Student: A tryptophan stands out on one helix of our target, the RNA polymerase sigma-70 region 4 domain-containing protein from Erysipelotrichales.

The target sequence is: MATLAERKEYLENELRSYRYIVDQCYRWEQVIVNAEIAIYGVSSPHAKDVIYENAGDPYECKYNSLYEDIKKAKVQLLIWQPRRQWIEERLGTLNQEEYQAIKYYYVLKQSQDWIADVLQIGRRTVQRRIDKAIEKMLNF

The starting minibinder is: SSALLAAQNLFRALAAMGGDLELLADWLREVLRRIGLSEDEVEESAAEIKATAARFYEIFGPDDSSSLF

Backbone model:
Amino acid sequence: MATLAERKEYLENELRSYRYIVDQCYRWEQVIVNAEIAIYGVSSPHAKDVIYENAGDPYECKYNSLYEDIKKAKVQLLIWQPRRQWIEERLGTLNQEEYQAIKYYYVLKQSQDWIADVLQIGRRTVQRRIDKAIEKMLNF
Amino acid sequence: SSALLAAQNLFRALAAMGGDLELLADWLREVLRRIGLSEDEVEESAAEIKATAARFYEIFGPDDSSSLF
């Protein structure tokens, strides 16, 4: 197991990347949805309604490209979904005040002075909430 | 598909395997085959995903307290 400092640094970096990680999950989920709509939402020509000798034409190549897009997206989700889930499980340990402080500081990248002003609390209280939240997430 | 659902639980799967990275890699190869990748794609993708999981497990996995005595 890594040191406390190393574990803290990893957690902080994942929190700073959270929006990007969520956006990547959404991106690849949409690739699958859109490709499946293109494949299955368009009626395939009936075999009797089309010229039989076209088995290798560009129409089949287009659907092959969509199937490849789905495979690529599924592989990408194997990378991004666990990272998202890992963060969200830890965020779930926080009370509302801790969650707000973490969100403003790491996800929205606001200064602790800004956070103190917005929440109408002392800067020392902001730091204590962040420190407590980090401790709780590390002990998940 | 069920293969994709199984992959969503990657970190839980590794924890359930006691941090056994070779067992995880075998499982990933099967998942990737069911996705439809070629054997070359399976090996490359399994290695990449395994490396990501291994780094996480080194940081947050249980201590290796197997030092003898």
């Amino acid at each position: 197991m890594a040191t406390l400092a190393e574990r803290k640094e990893y957690l902080e970096n994942e929190l700073r990347s959270y929006r990007y990680i969520v956006d990547q999950c959404y991106r690849w989920e949409q690739v699958i949805v859109n490709a499946e709509i293109a494949i299955y939402g368009v009626s395939s020509p009936h075999a009797k309604d089309v010229i039989y000798e076209n088995a290798g034409d560009p129409y089949e190549c287009k659907y092959n490209s969509l199937y490849e897009d789905i495979k690529k997206a599924k592989v990408q989700l194997l990378i991004w979904q666990p990272r998202r889930q890992w963060i969200e499980e830890r965020l779930g340990t926080l009370n509302q005040e801790e969650y707000q402080a973490i969100k403003y500081y790491y996800v929205l990248k606001q200064s602790q002075d800004w956070i103190a002003d917005v929440l109408q609390i002392g800067r020392r209280t902001v730091q204590r909430r962040i420190d407590k939240a980090i401790e709780k997430m590390l002990n998940f | 598909s069920s293969a994709l659902l199984a992959a969503q639980n990657l970190f839980r799967a590794l924890a359930a395997m006691g941090g056994d990275l070779e067992l995880l890699a075998d499982w990933l190869r099967e998942v990737l085959r069911r996705i439809g990748l070629s054997e070359d794609e399976v090996e490359e993708s399994a290695a990449e995903i395994k490396a990501t999981a291994a780094r996480f497990y080194e940081i947050f996995g249980p201590d290796d307290s197997s030092s003898l005595f």

Tutor: All structures and outcomes here are computed predictions, unconfirmed by experiment. Each trial is compared with the template, the best design so far. Substitutions are always in the binder.

Student: The starting design has no reliable placement on the target. What do Phe11Met and Arg12Asn do?

Tutor: Together they are predicted to be damaging. The variant has no reliable placement either, so contacts cannot explain why.

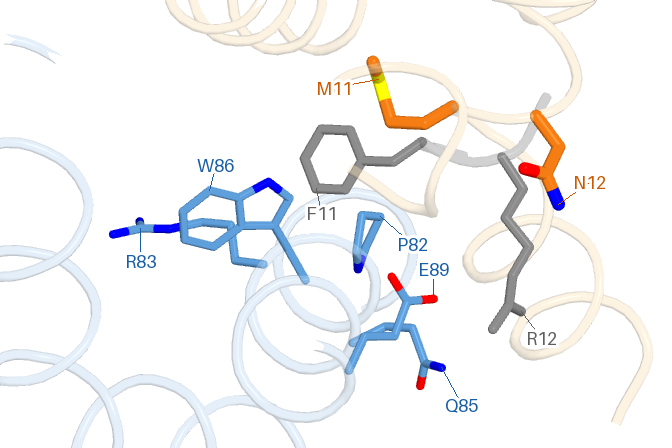
Phe11Met and Arg12Asn near target Pro82, Trp86 and Glu89, with old side chains gray, new ones orange and target residues blue. Dashes in these pictures mark polar contacts in a single prediction; the text counts only contacts that most of the models share.

Student: From the same unplaced start, what about Leu37Ile with Phe56His?

Tutor: This pair is predicted to strengthen binding greatly and becomes the template. Ile37, in a loop, rests against target Lys71 and Val75. His56, in helix 4, hydrogen-bonds to target Tyr10 and Trp86 and leans on the latter. Histidine offers polar ring atoms that phenylalanine lacks, though neither substitution can be credited alone.

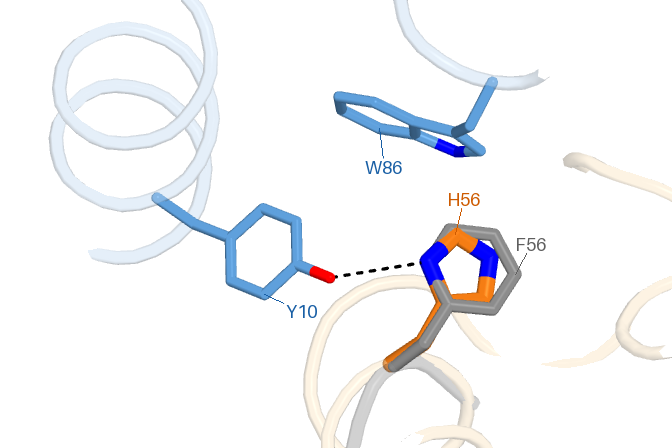
Phe56His with target Tyr10 and Trp86.

Student: Binder Arg12, in helix 2, forms a salt bridge with target Glu89. How does Arg12Lys fare?

Tutor: It is predicted to be advantageous and is carried forward. Lysine keeps the bridge, while binder Ala7 and Gln8 lose contact with target Pro82 and Gln85, respectively. The contacts leave the gain unexplained.

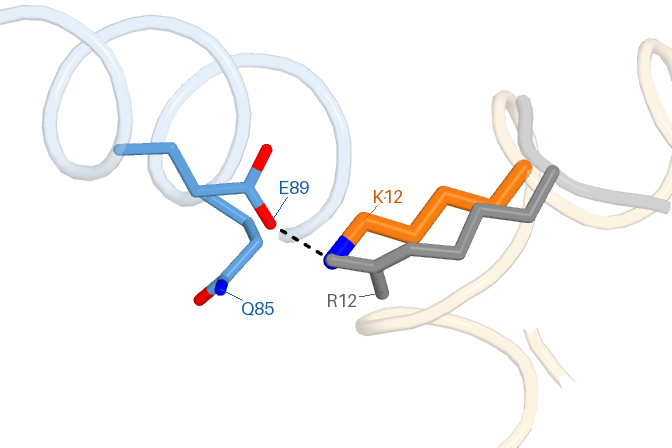
Arg12Lys with target Gln85 and Glu89.

Student: Binder Ala6, in helix 1, grazes target Leu78, and loop residue Asp64 has a hydrogen bond to target Trp86 and a salt bridge to Arg90. What of Ala6Met with Asp64Lys?

Tutor: They are predicted to be tolerated, and the template stays. Met6 still grazes Leu78, and Lys64 only brushes target Met1, suggesting that the aspartate's bonds are dispensable.

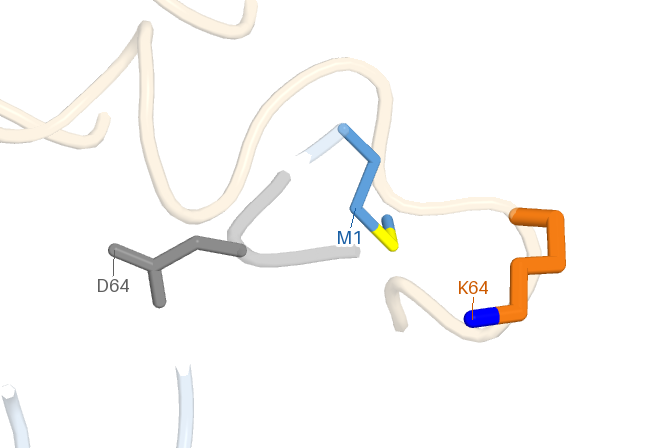
Asp64Lys near target Met1, with the old binder overlaid on the new pose.

Student: Binder Ile37 lies against target Lys71 and Val75. What happens with Ile37Gln?

Tutor: Binding is predicted to weaken. Glutamine keeps Val75 but loses Lys71, and binder Glu41 comes near the like-charged target Glu68. A nonpolar side chain probably suits valine and lysine's hydrocarbon stem better.

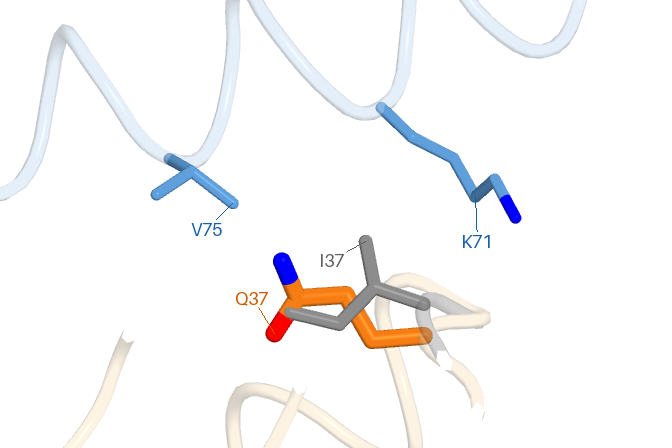
Ile37Gln with target Lys71 and Val75.

Student: And Ala3Gly with Asp63Met? Ala3, in helix 1, contacts target Lys74, while Asp63, in a loop, skims target Met1 and Phe140.

Tutor: The predicted effect is neutral, so neither is kept. Gly3 has no stable contact, Met63 settles against Met1, and binder Ile49 reaches target Ile79. These changes may offset each other or matter little.

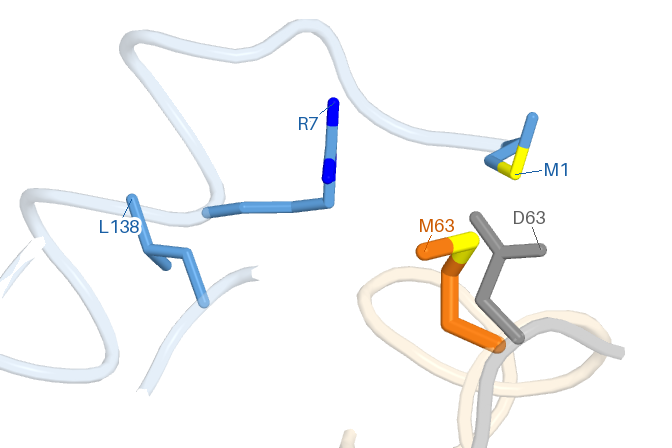
Asp63Met with target Met1, Arg7 and Leu138.

Student: Binder Phe11, in helix 2, nestles against target Pro82, Arg83 and Trp86. What does Phe11Trp do?

Tutor: It is predicted to be damaging. Tryptophan keeps Pro82 and Trp86 and hydrogen-bonds to the Pro82 backbone, but loses Arg83. The larger ring may fit too poorly for that bond to compensate.

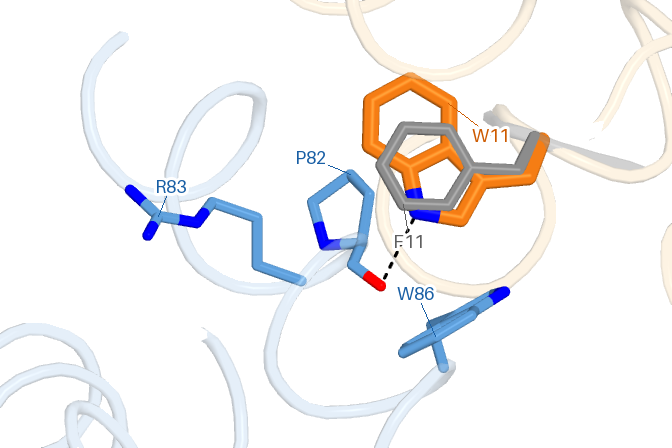
Phe11Trp with target Pro82, Arg83 and Trp86.

Student: In helix 4, binder Ile49 meets target Leu78. How about Ile49Gln?

Tutor: That is predicted to weaken binding sharply, and the binder has no dependable placement. A polar amide is probably costly to bury against leucine.

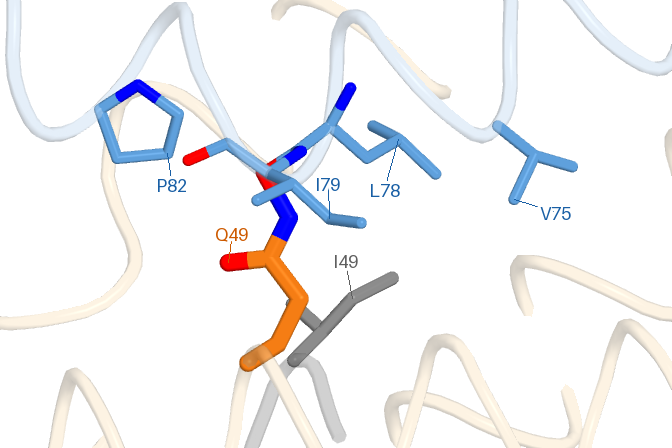
Ile49Gln with target Val75, Leu78, Ile79 and Pro82.

Student: Binder Ile35, in helix 3, lies along target Lys71 and Lys74, while His56 hydrogen-bonds to target Tyr10 and rests on Trp86. What follows from Ile35Thr with His56Asn?

Tutor: The combination is predicted to be damaging. Thr35 only brushes target Lys71 and Val75. Asn56 keeps the hydrogen bond and lies against Tyr10, but leaves Trp86. Both smaller side chains seem to sacrifice packing, and either could be responsible.

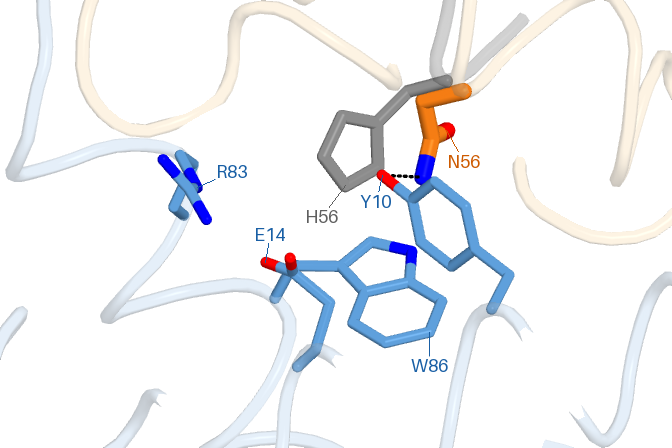
His56Asn with target Tyr10, Arg83 and Trp86.

Student: Returning to binder Ile37, beside target Lys71 and Val75, what about Ile37Arg?

Tutor: It is predicted to be severely damaging. No trustworthy arrangement emerges, plausibly because arginine brings positive charge beside Lys71 and, like glutamine, suits the nonpolar contact poorly.

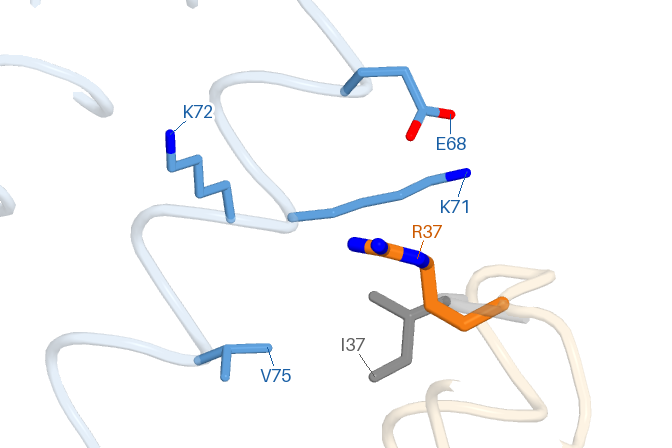
Ile37Arg overlaid on the earlier design's pose, near target Lys71, Lys72 and Val75.

Student: Binder Phe60, in helix 4, touches target Arg7, Tyr10, Trp86 and Leu138. How does Phe60Leu compare?

Tutor: Leucine is predicted to weaken binding. It keeps Arg7, Tyr10 and Trp86 but not Leu138, and its short, branched shape may fill this space less well.

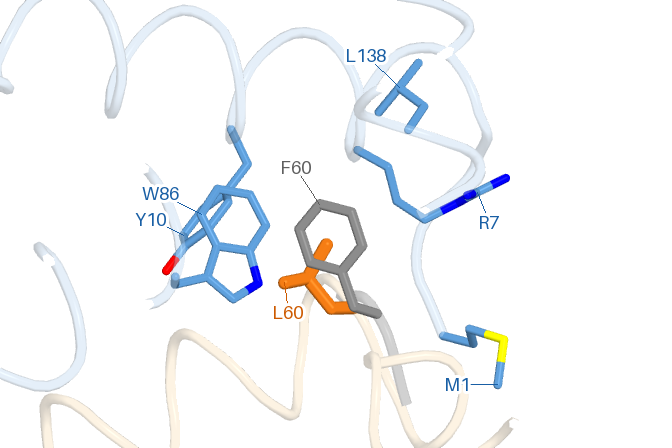
Phe60Leu with target Arg7, Tyr10, Trp86 and Leu138.

Student: What about Leu10Ile with Phe11Val, in helix 2? Leu10 contacts target Pro82, and Phe11 spans Pro82, Arg83 and Trp86.

Tutor: Together they are predicted to be damaging. Ile10 touches target Leu78 and Pro82, but Val11 has no lasting contact. Losing the ring is the likelier cause, although this trial does not isolate it.

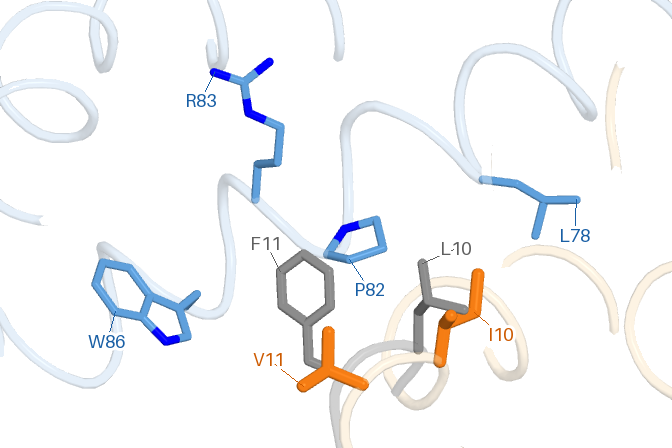
Leu10Ile and Phe11Val with target Leu78, Pro82, Arg83 and Trp86.

Student: Binder Asp63 only skims target Met1 and Phe140. What does Asp63Phe change?

Tutor: It is predicted to be tolerated, without displacing the template. The ring lies against target Met1 and Arg7, but binder Val31, Leu32 and Ile59 lose contacts, perhaps cancelling any benefit.

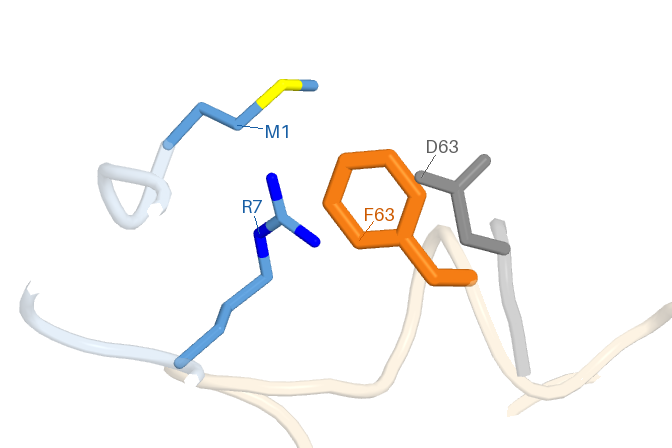
Asp63Phe with target Met1 and Arg7.

Student: In helix 3, binder Leu32 sits against target Val75. And Leu32Asn?

Tutor: Binding is predicted to weaken greatly, with no convincing placement left. Short, polar asparagine probably cannot replace leucine's hydrophobic contact, and it may also unsettle the helix.

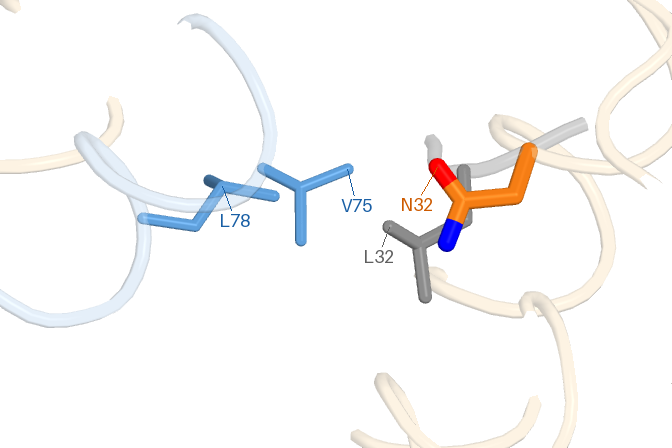
Leu32Asn overlaid on the earlier design's pose, near target Val75 and Leu78.

Student: Back at binder Phe60, among target Arg7, Tyr10, Trp86 and Leu138, what does Phe60Met do?

Tutor: It is predicted to strengthen binding and joins the template. Methionine keeps the same partners as leucine, so losing Leu138 cannot alone explain leucine's result. Elsewhere, binder Asn9 gains contact with target Pro82 and a hydrogen bond to Gln85, and binder Ile49 reaches target Ile79. The flexible, unbranched side chain may let the whole binder seat better.

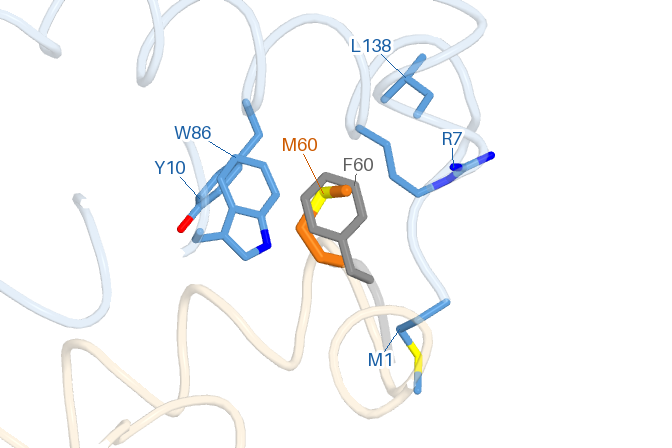
Phe60Met with target Arg7, Tyr10, Trp86 and Leu138.

Student: Binder Met60 now rests on target Arg7, Tyr10 and Trp86. What about Met60Glu?

Tutor: Glutamate is predicted to be highly damaging, leaving the binder's position uncertain. Despite the nearby arginine, burying a charge against aromatic rings probably costs too much.

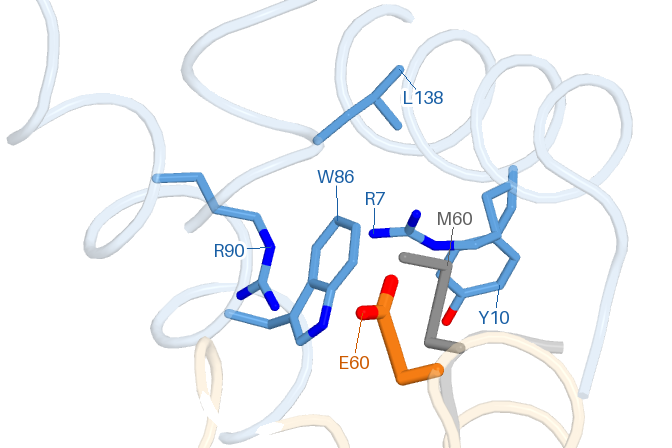
Met60Glu with target Arg7, Tyr10, Trp86 and Arg90.

Student: In this template, binder Asp64 only grazes target Arg90. How does Asp64Tyr fare?

Tutor: Predicted binding is essentially unchanged, so the template stands. Tyrosine finds no steady partner, and contacts elsewhere come and go, consistent with a peripheral position.

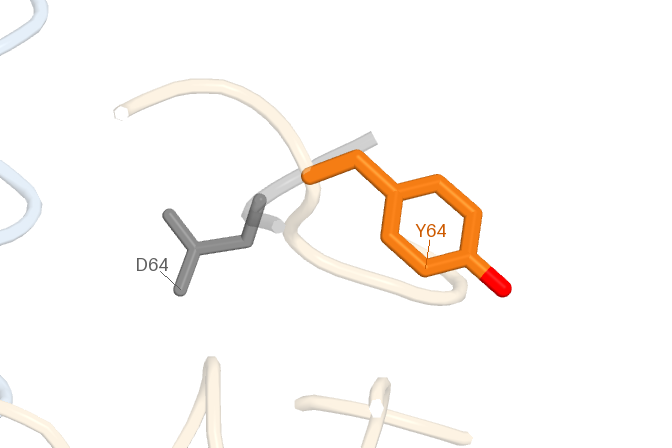
Asp64Tyr, with the old binder overlaid on the new pose and no target residue close enough to show.

Student: And Glu58Lys with Asp64Ile? Glu58, in helix 4, brushes target Met1 and Ala2, as Asp64 does target Arg90.

Tutor: The pair is predicted to be tolerated but is not kept. Lys58 brushes the same residues, Ile64 has no stable contact, and binder Ser65 meets target Phe140. Neither original charge appears important.

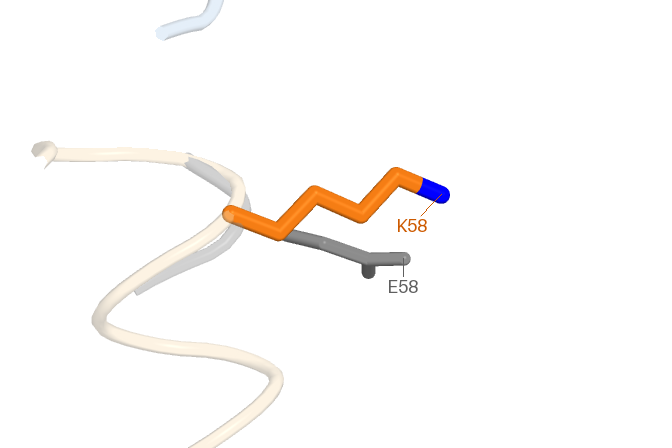
Glu58Lys, with no target residue close enough to show.

Student: Which design is best overall?

Tutor: The one carrying Arg12Lys, Leu37Ile, Phe56His and Phe60Met. It is predicted to bind far more strongly than the start, with a confidently modelled interface.

Its sequence is: SSALLAAQNLFKALAAMGGDLELLADWLREVLRRIGISEDEVEESAAEIKATAARHYEIMGPDDSSSLF

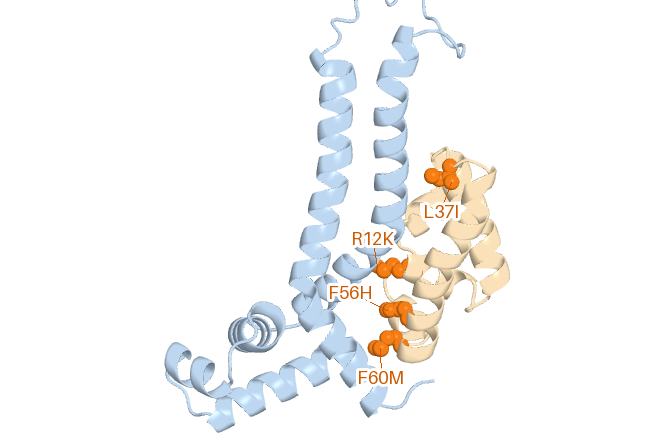
The final complex, with the target pale blue, the binder pale orange and side chains that differ from the start as orange spheres.

Student: So what does this target want from a binder?

Tutor: The predictions favor covering two patches. Along target Lys71, Val75, Leu78 and Ile79, they favor aliphatic side chains: binder Leu32, Ile37, Ile49 and possibly Ile35. Around target Tyr10 and Trp86, they favor flexible methionine at binder position 60 and phenylalanine at 11, which also covers target Pro82 and Arg83. Histidine at 56 supplies both packing and hydrogen bonds there, though its evidence comes only from paired substitutions. Lysine at 12 is preferred over arginine opposite target Glu89.

They disfavor polar or charged replacements at binder positions 32, 37, 49 and 60, as well as leucine at 60 and tryptophan at 11. Positions 58, 63 and 64 accept quite different side chains with no predicted gain, so close hydrophobic fit at the two patches appears to matter more than extra contacts at the edge.